# A nanobody against a bacterial carrier domain-containing protein

The starting design is a nanobody modelled against a bacterial carrier domain-containing protein, possibly a single domain of it.

Target sequence: MQDEKQDLELFDKLVGHIGEFVERDVSHLTPRSHLNNSIEGMSSLKMIELLLYLEDCFGVDFEESAMDKLETMQDLEDYIRQTQDAARQQA

Starting nanobody: EVQLVESGGGLVQPGGSLTLSCAASGFTFSDSAMAWYRQAPGKKRELVAGIGDGGETLYMDSVKGRFTISRDNAKNSVYLQMNSLRAEDTAVYYCARFHFDSERGRLQFHWGQGTLVTVSS

In silico complex, binder last:
Amino acid sequence: MQDEKQDLELFDKLVGHIGEFVERDVSHLTPRSHLNNSIEGMSSLKMIELLLYLEDCFGVDFEESAMDKLETMQDLEDYIRQTQDAARQQA
Amino acid sequence: EVQLVESGGGLVQPGGSLTLSCAASGFTFSDSAMAWYRQAPGKKRELVAGIGDGGETLYMDSVKGRFTISRDNAKNSVYLQMNSLRAEDTAVYYCARFHFDSERGRLQFHWGQGTLVTVSS
């Protein structure tokens, strides 16, 4: 129960920030949603801009080599979690 | 094979201007977003400006009003006009290509070799 709530909170926060960025309702997004076609009007350039926005939101850095491995919302969430966890481990 | 070849870098005084060019080949240029990144000594590479396949543009706040990105699809080229240059603009500037492959669902990302811009009095 606690882990389910924590997972849901990170995913919900991610969706919320994306909705703020694109200025529209994106509550239809699920972990299996593909980044390239699940958000109306999301170009390659807009995606790069979104990732920069999310860096600020979550206090993470997206490495350029990692960007070509991001296919789904789950991939994006996993990267954010992993990067936050790695920062904690190194502290 | 994707090739991105930057040119136009050099030494320039503060307040000066420079135009960077990037000649592209090996892909359908008109379907790709293009960008300029820069990397100063001891810093991570950062986005400077981007231009989408539909002509939409993106600029970092620190360069807005000073830099202009443009593209010429007939020449498979992207340009960065840099005006009012400052010492902090000193960096290696890289041309980059972005493409969302709708069938594979991946963002493809390619770099050029870079061209050095030095702003110094």
């Amino acid at each position: 129960m606690q882990d389910e709530k924590q997972d849901l909170e990170l995913f919900d926060k991610l969706v919320g920030h994306i909705g703020e960025f694109v200025e529209r309702d994106v509550s239809h997004l699920t972990p299996r949603s593909h980044l390239n076609n699940s958000i109306e009007g999301m170009s390659s350039l807009k995606m790069i801009e979104l990732l920069l926005y999310l860096e600020d939101c979550f206090g993470v850095d997206f490495e350029e080599s990692a960007m070509d491995k991001l296919e789904t919302m789950q991939d994006l969430e996993d990267y954010i979690r992993q990067t936050q966890d790695a920062a904690r481990q190194q502290a | 094979e994707v090739q991105l070849v930057e040119s136009g870098g050099g030494l320039v005084q503060p307040g000066g201007s420079l135009t960077l060019s990037c000649a592209a080949s090996g892909f359908t240029f008109s379907d790709s977003a293009m960008a300029w990144y820069r990397q100063a000594p001891g810093k991570k590479r950062e986005l400077v400006a981007g231009i989408g396949d539909g002509g939409e543009t993106l600029y970092m706040d620190s360069v807005k009003g000073r830099f202009t990105i443009s593209r010429d699809n007939a020449k498979n080229s992207v340009y960065l006009q840099m005006n009012s240059l400052r010492a902090e603009d000193t960096a290696v500037y890289y041309c980059a290509r972005f493409h969302f492959d709708s069938e594979r669902g991946r963002l493809q990302f390619h770099w050029g070799q870079g061209t050095l811009v030095t702003v110094s009095s």

Numbering is sequential along each chain, with no antibody scheme. The binder's CDR3 loop supplies most contacts: Phe98 rests on target Ile48, Phe100 lies among target Leu35, Asn36, Ser44 and Met47, and Leu107 and Phe109 meet target Met67. In CDR2, Leu58 covers target Leu45 and Glu49. Binder Lys44 and Arg106 form salt bridges with target Asp61 and Glu71, respectively.

All binding outcomes here come from scoring the interfaces of predicted structures, so nothing is measured.

## The CDR3 contact surface

What does F100I, an aromatic-to-branched replacement in the binder's CDR3, do?

Prediction: Binding is expected to stay about the same. Isoleucine keeps target Asn36 and Ser44 but gives up Leu35, Met47 and a backbone hydrogen bond to Ser44. Those losses appear tolerable here, and the start remains the running best.

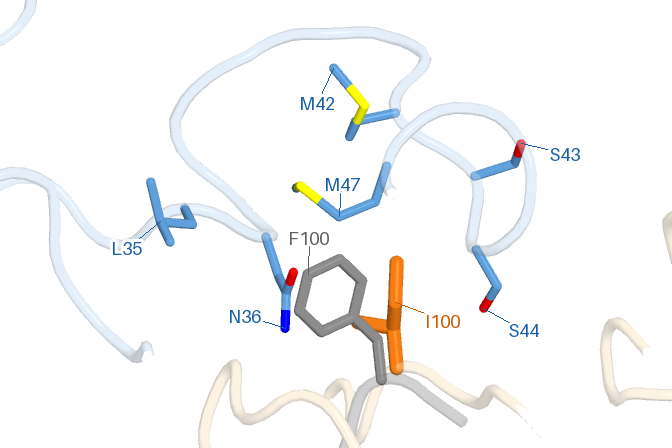
F100I, with the old side chain gray, the new one orange, and target residues including Asn36, Ser44 and Met47 blue. Dashes in these pictures mark polar contacts in a single prediction; a bond that most other predictions lack is treated as absent in the text.

How does the binder fare with a charge introduced by F109R?

Prediction: This mutant is inferior by the score. Phe109 lies against target Glu64 and Met67, whereas the arginine mutant cannot be placed reliably. A charge may suit the nonpolar methionine poorly, but there are no dependable new contacts to confirm this.

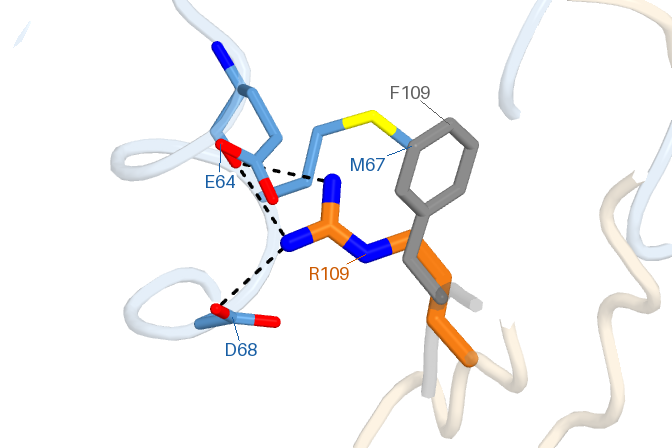
F109R beside target Glu64, Met67 and Asp68.

What follows when R104T removes a charge from CDR3?

Prediction: Predicted binding is stronger, and R104T is carried forward. Both residues only graze target Glu71, so the benefit may be indirect. Binder Leu107 gains contact with target Ser44 and binder Phe109 with target Ile48, although binder Ser102 loses its backbone hydrogen bond to target Asn36.

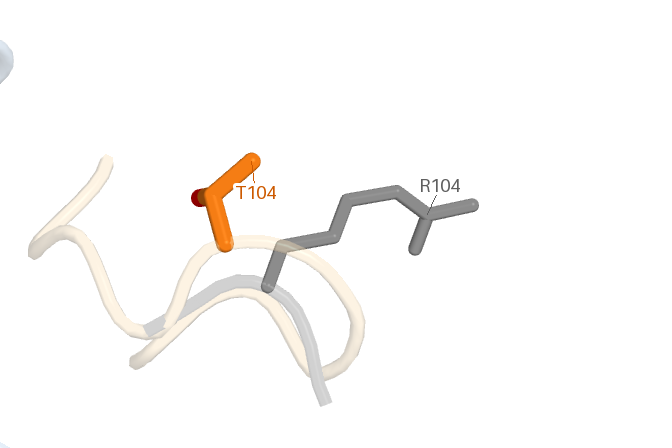
R104T, with no target residue near enough to draw.

How does a small polar side chain, introduced by F100S, compare with the binder's ring?

Prediction: The mutant is far inferior by the score. In the running best, Phe100 touches target Asn36, Ser43, Ser44 and Met47. Serine offers just a hydrogen bond to Asn36, and binder Leu107 leaves target Ser44 and Ile48. Gains elsewhere apparently cannot repay the lost packing.

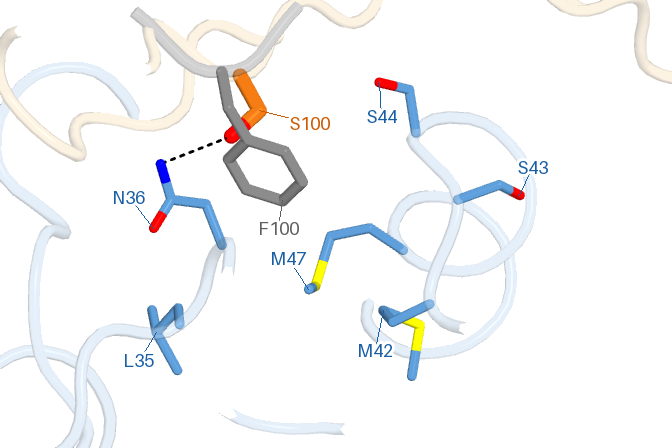
F100S among target Asn36, Ser43, Ser44 and Met47.

What if F109V makes that binder position smaller but still nonpolar?

Prediction: Predicted binding is essentially unchanged, so Phe109 stays. Valine holds target Met67 but loses Ile48, while binder Arg45 reaches target Glu64. Taken with the arginine mutant, this suggests that nonpolar character matters more here than a ring.

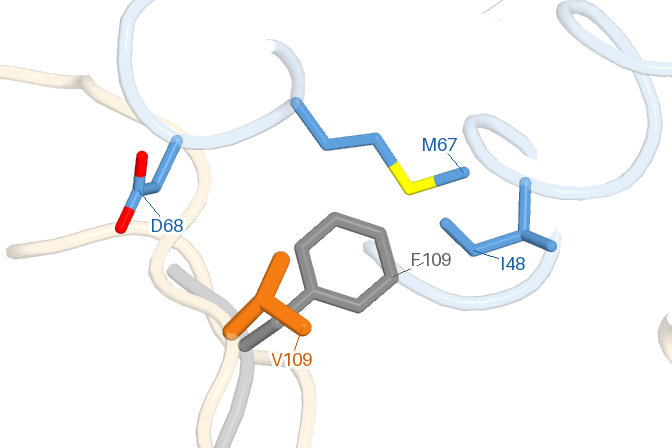
F109V near target Ile48, Met67 and Asp68.

Where does F100L, with a flexible hydrocarbon side chain, leave the binder?

Prediction: It leaves predicted binding weaker. Leucine retains target Asn36 and makes a backbone hydrogen bond to Ser44, but lacks the ring's packing against Ser43, Ser44 and Met47. Hydrophobicity alone seems insufficient in this setting.

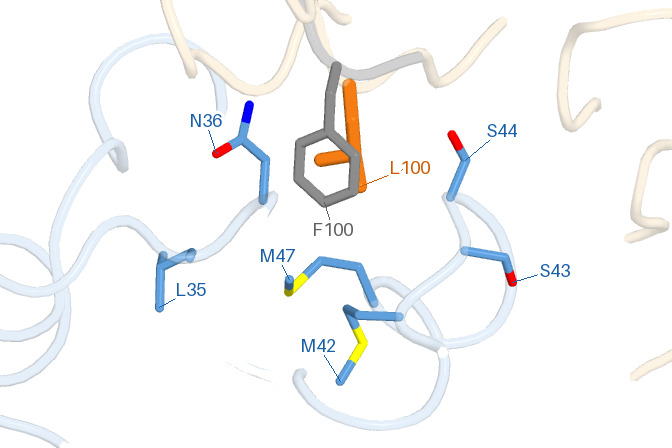
F100L with target Asn36, Ser43, Ser44 and Met47.

What happens when G105R adds a long, charged side chain to CDR3?

Prediction: By the score, this mutant is inferior. Glycine scarcely meets target Asn36 and Leu70, while arginine hydrogen-bonds to target His34 and rests against His34 and Glu71. However, binder Leu107 and Phe109 both lose target Ile48, which may outweigh the additions.

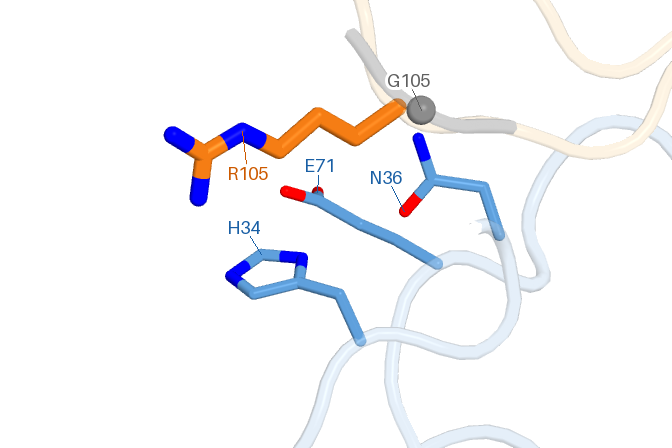
G105R beside target His34, Asn36 and Glu71.

## Around the target's Leu45 and Ile48

Does the conservative CDR2 replacement I51L matter?

Prediction: The mutant is level with the running best by the score and is not kept. Either isomer only brushes target Leu45, so moving the branch point probably changes little at the interface.

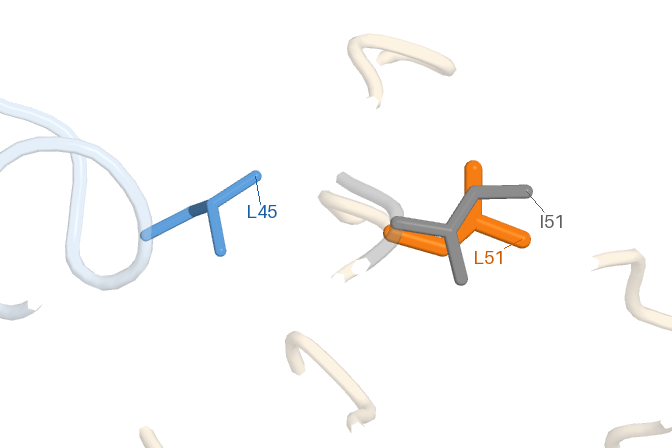
I51L near target Leu45.

What comes of shrinking a CDR3 side chain with F98V?

Prediction: The mutant is superior by the score and becomes the running best. Valine preserves the contact with target Ile48 and adds a backbone hydrogen bond to Ser44. Binder Met60 gains target Leu52, and binder Leu107 trades target Ile48 for Met67. The smaller residue may let the surfaces settle together.

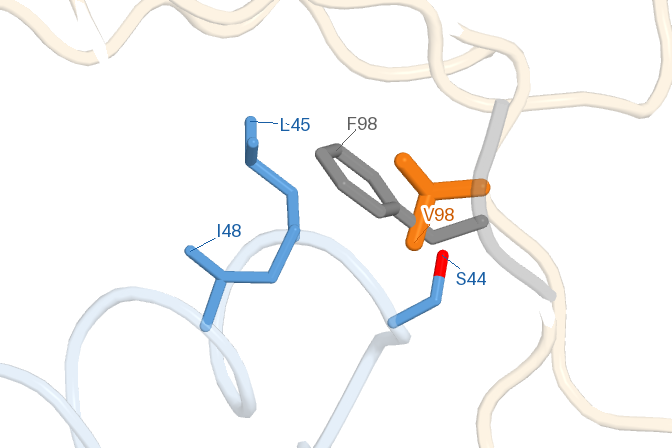
F98V facing target Ser44, Leu45 and Ile48.

## CDR3 beside the target's Met67

How does the binder respond to L107N, which substitutes an amide of similar size?

Prediction: Predicted binding is far weaker. Leucine sits against target Ser44 and Met67. Asparagine instead hydrogen-bonds to target Asn36 and the backbones of Met67 and Leu70, and touches Asp68. The binder shifts, and its Val98 loses the bond to target Ser44. Polar bonds seem a poor substitute for this nonpolar contact.

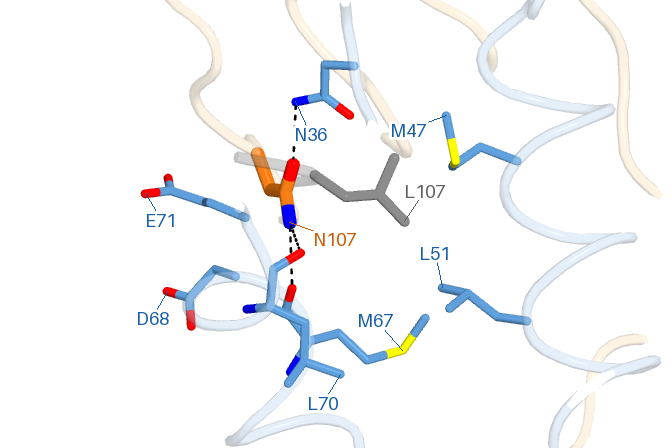
L107N among target Asn36, Met67, Asp68 and Leu70.

## The edges of the interface

What is the effect of placing a ring in CDR1 with A33F?

Prediction: The result is inferior by the score. Alanine hardly reaches target Ser44 and Leu45, while phenylalanine contacts both and Ile48. These added contacts do not explain the decline, though crowding against the helix is possible.

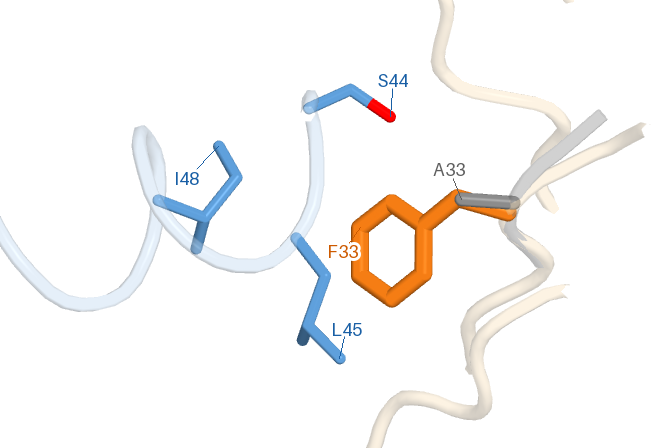
A33F facing target Ser44, Leu45 and Ile48.

What does an imidazole ring, introduced into CDR3 by G105H, change?

Prediction: Predicted binding stays much the same, and Gly105 is retained. Glycine only skims target Asn36, whereas histidine lies against His34 and Asn36 and hydrogen-bonds to the latter. There appears to be room here, so arginine's earlier penalty may reflect its reach or charge.

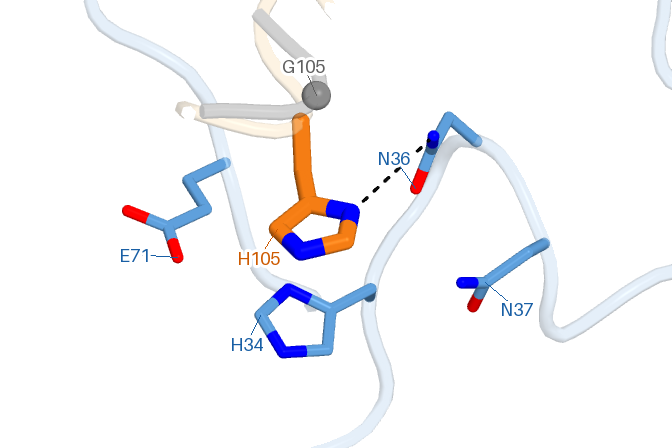
G105H near target His34, Asn36, Asn37 and Glu71.

How does I51L behave now that the binder carries Val98?

Prediction: It is again comparable by the score, and Ile51 stays. Both residues remain at the fringe of target Leu45. Binder Leu107 loses target Met67 without evident cost.

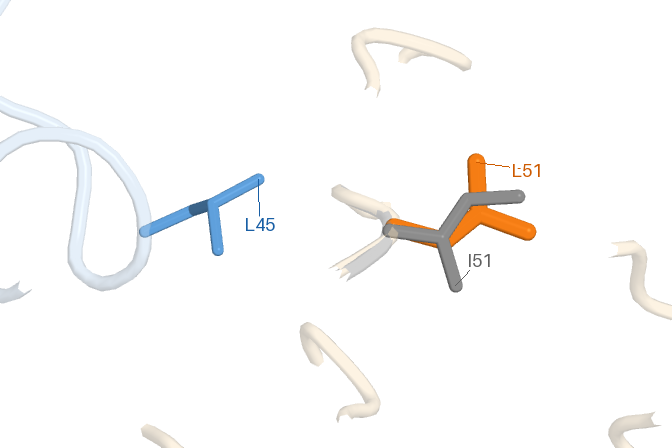
I51L alongside target Leu45.

And what of G50F, which puts a ring at the neighbouring CDR2 position?

Prediction: Much weaker predicted binding results. Glycine has minimal contact with target Leu45, while phenylalanine presses on Ser44, Leu45 and Ile48. Despite gains elsewhere, binder Val98 loses its bond to target Ser44, and binder Leu107 and Phe109 lose target Met67 and Ile48, respectively. The ring plausibly competes with CDR3 for this helix.

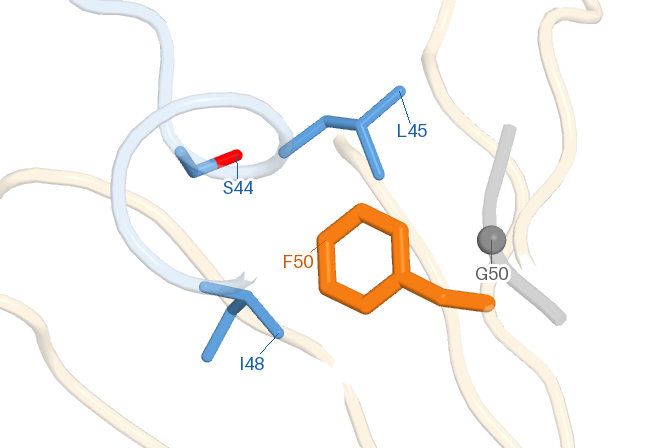
G50F against target Ser44, Leu45 and Ile48.

How does CDR2 fare with the larger, more polar side chain of L58Y?

Prediction: The score finds little difference, so Leu58 remains. Tyrosine keeps target Glu49 and exchanges Leu45 for Leu52, which binder Met60 no longer touches. Packing seems to be redistributed without net benefit.

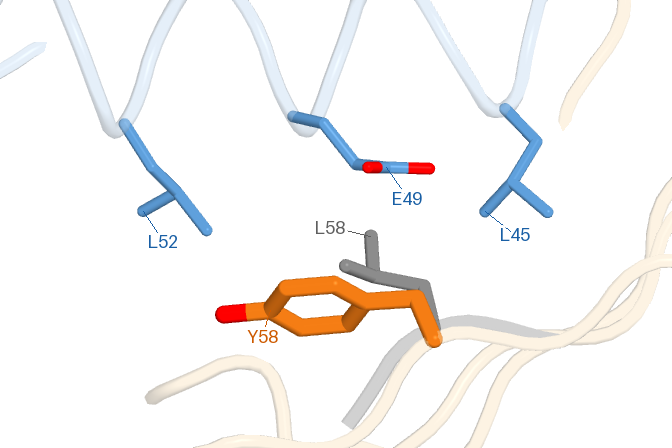
L58Y beside target Leu45, Glu49 and Leu52.

## CDR3 and the target's loops

What happens when R106A cuts a binder arginine back to a methyl group?

Prediction: Predicted binding is stronger, and R106A joins the running best. Alanine still touches target Asp68 but gives up the packing and salt bridge with Glu71. Binder Tyr37, Phe100 and Thr104 gain target Glu64, Met42 and Glu71, respectively. Salt bridges carry a desolvation cost, and this one may be worth less than the new packing.

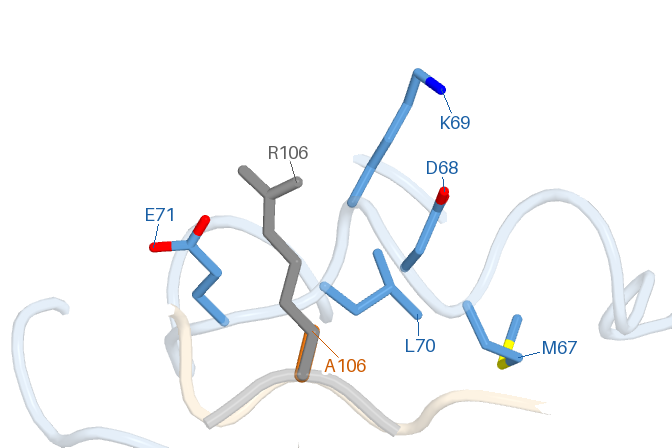
R106A near target Asp68, Leu70 and Glu71.

With Val98, Thr104 and Ala106 in the binder, what does F100I do?

Prediction: This time the mutant is inferior by the score. Isoleucine keeps target Asn36, Ser43 and Ser44 but misses Met42 and Met47, and binder Val98 loses its bond to target Ser44. Aromatic rings pair well with methionine, and the ring seems to matter more here than in the starting design.

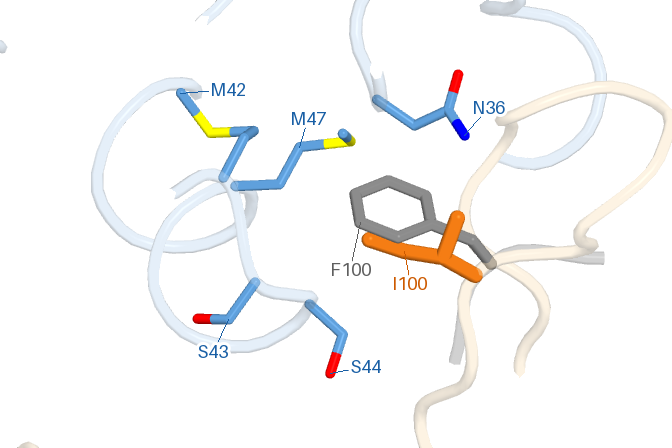
F100I among target Asn36, Met42, Ser44 and Met47.

## The whole interface

The overall best carries F98V, R104T and R106A. Its interface is confidently modelled, and its predicted binding is far stronger than that of the start.

Final nanobody: EVQLVESGGGLVQPGGSLTLSCAASGFTFSDSAMAWYRQAPGKKRELVAGIGDGGETLYMDSVKGRFTISRDNAKNSVYLQMNSLRAEDTAVYYCARVHFDSETGALQFHWGQGTLVTVSS

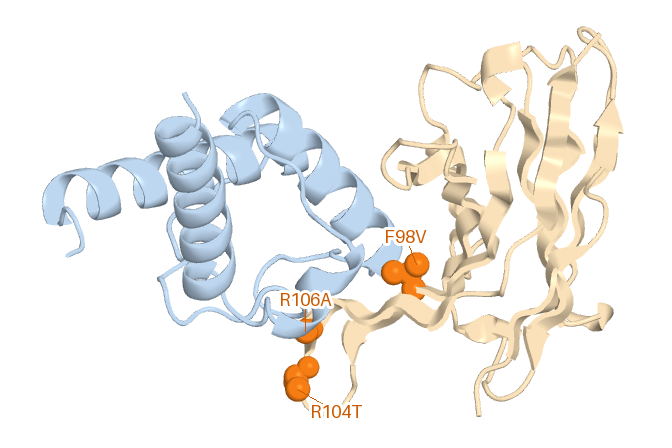
The final complex, with the target pale blue, the binder pale orange and the side chains that differ from the start as orange spheres.

The predictions favor a largely nonpolar CDR3 face. Binder position 100 does best with phenylalanine spanning target Asn36, Met42, Ser44 and Met47, position 98 with a compact valine on target Ile48, and position 107 with leucine beside target Ser44 and Met47. Binder position 109 accepts phenylalanine or valine against target Met67, while 104 and 106 do better with small neutral residues than with arginine. The framework adds modelled contacts with target Leu52, Asp61 and Glu64, whose importance is untested.

In the binder, the predictions argue against polar replacements at 100 and 107, arginine at 105 and 109, and bulky rings at 33 and 50. Extra contacts appear to be worth little when they disturb the way CDR3 sits on the target.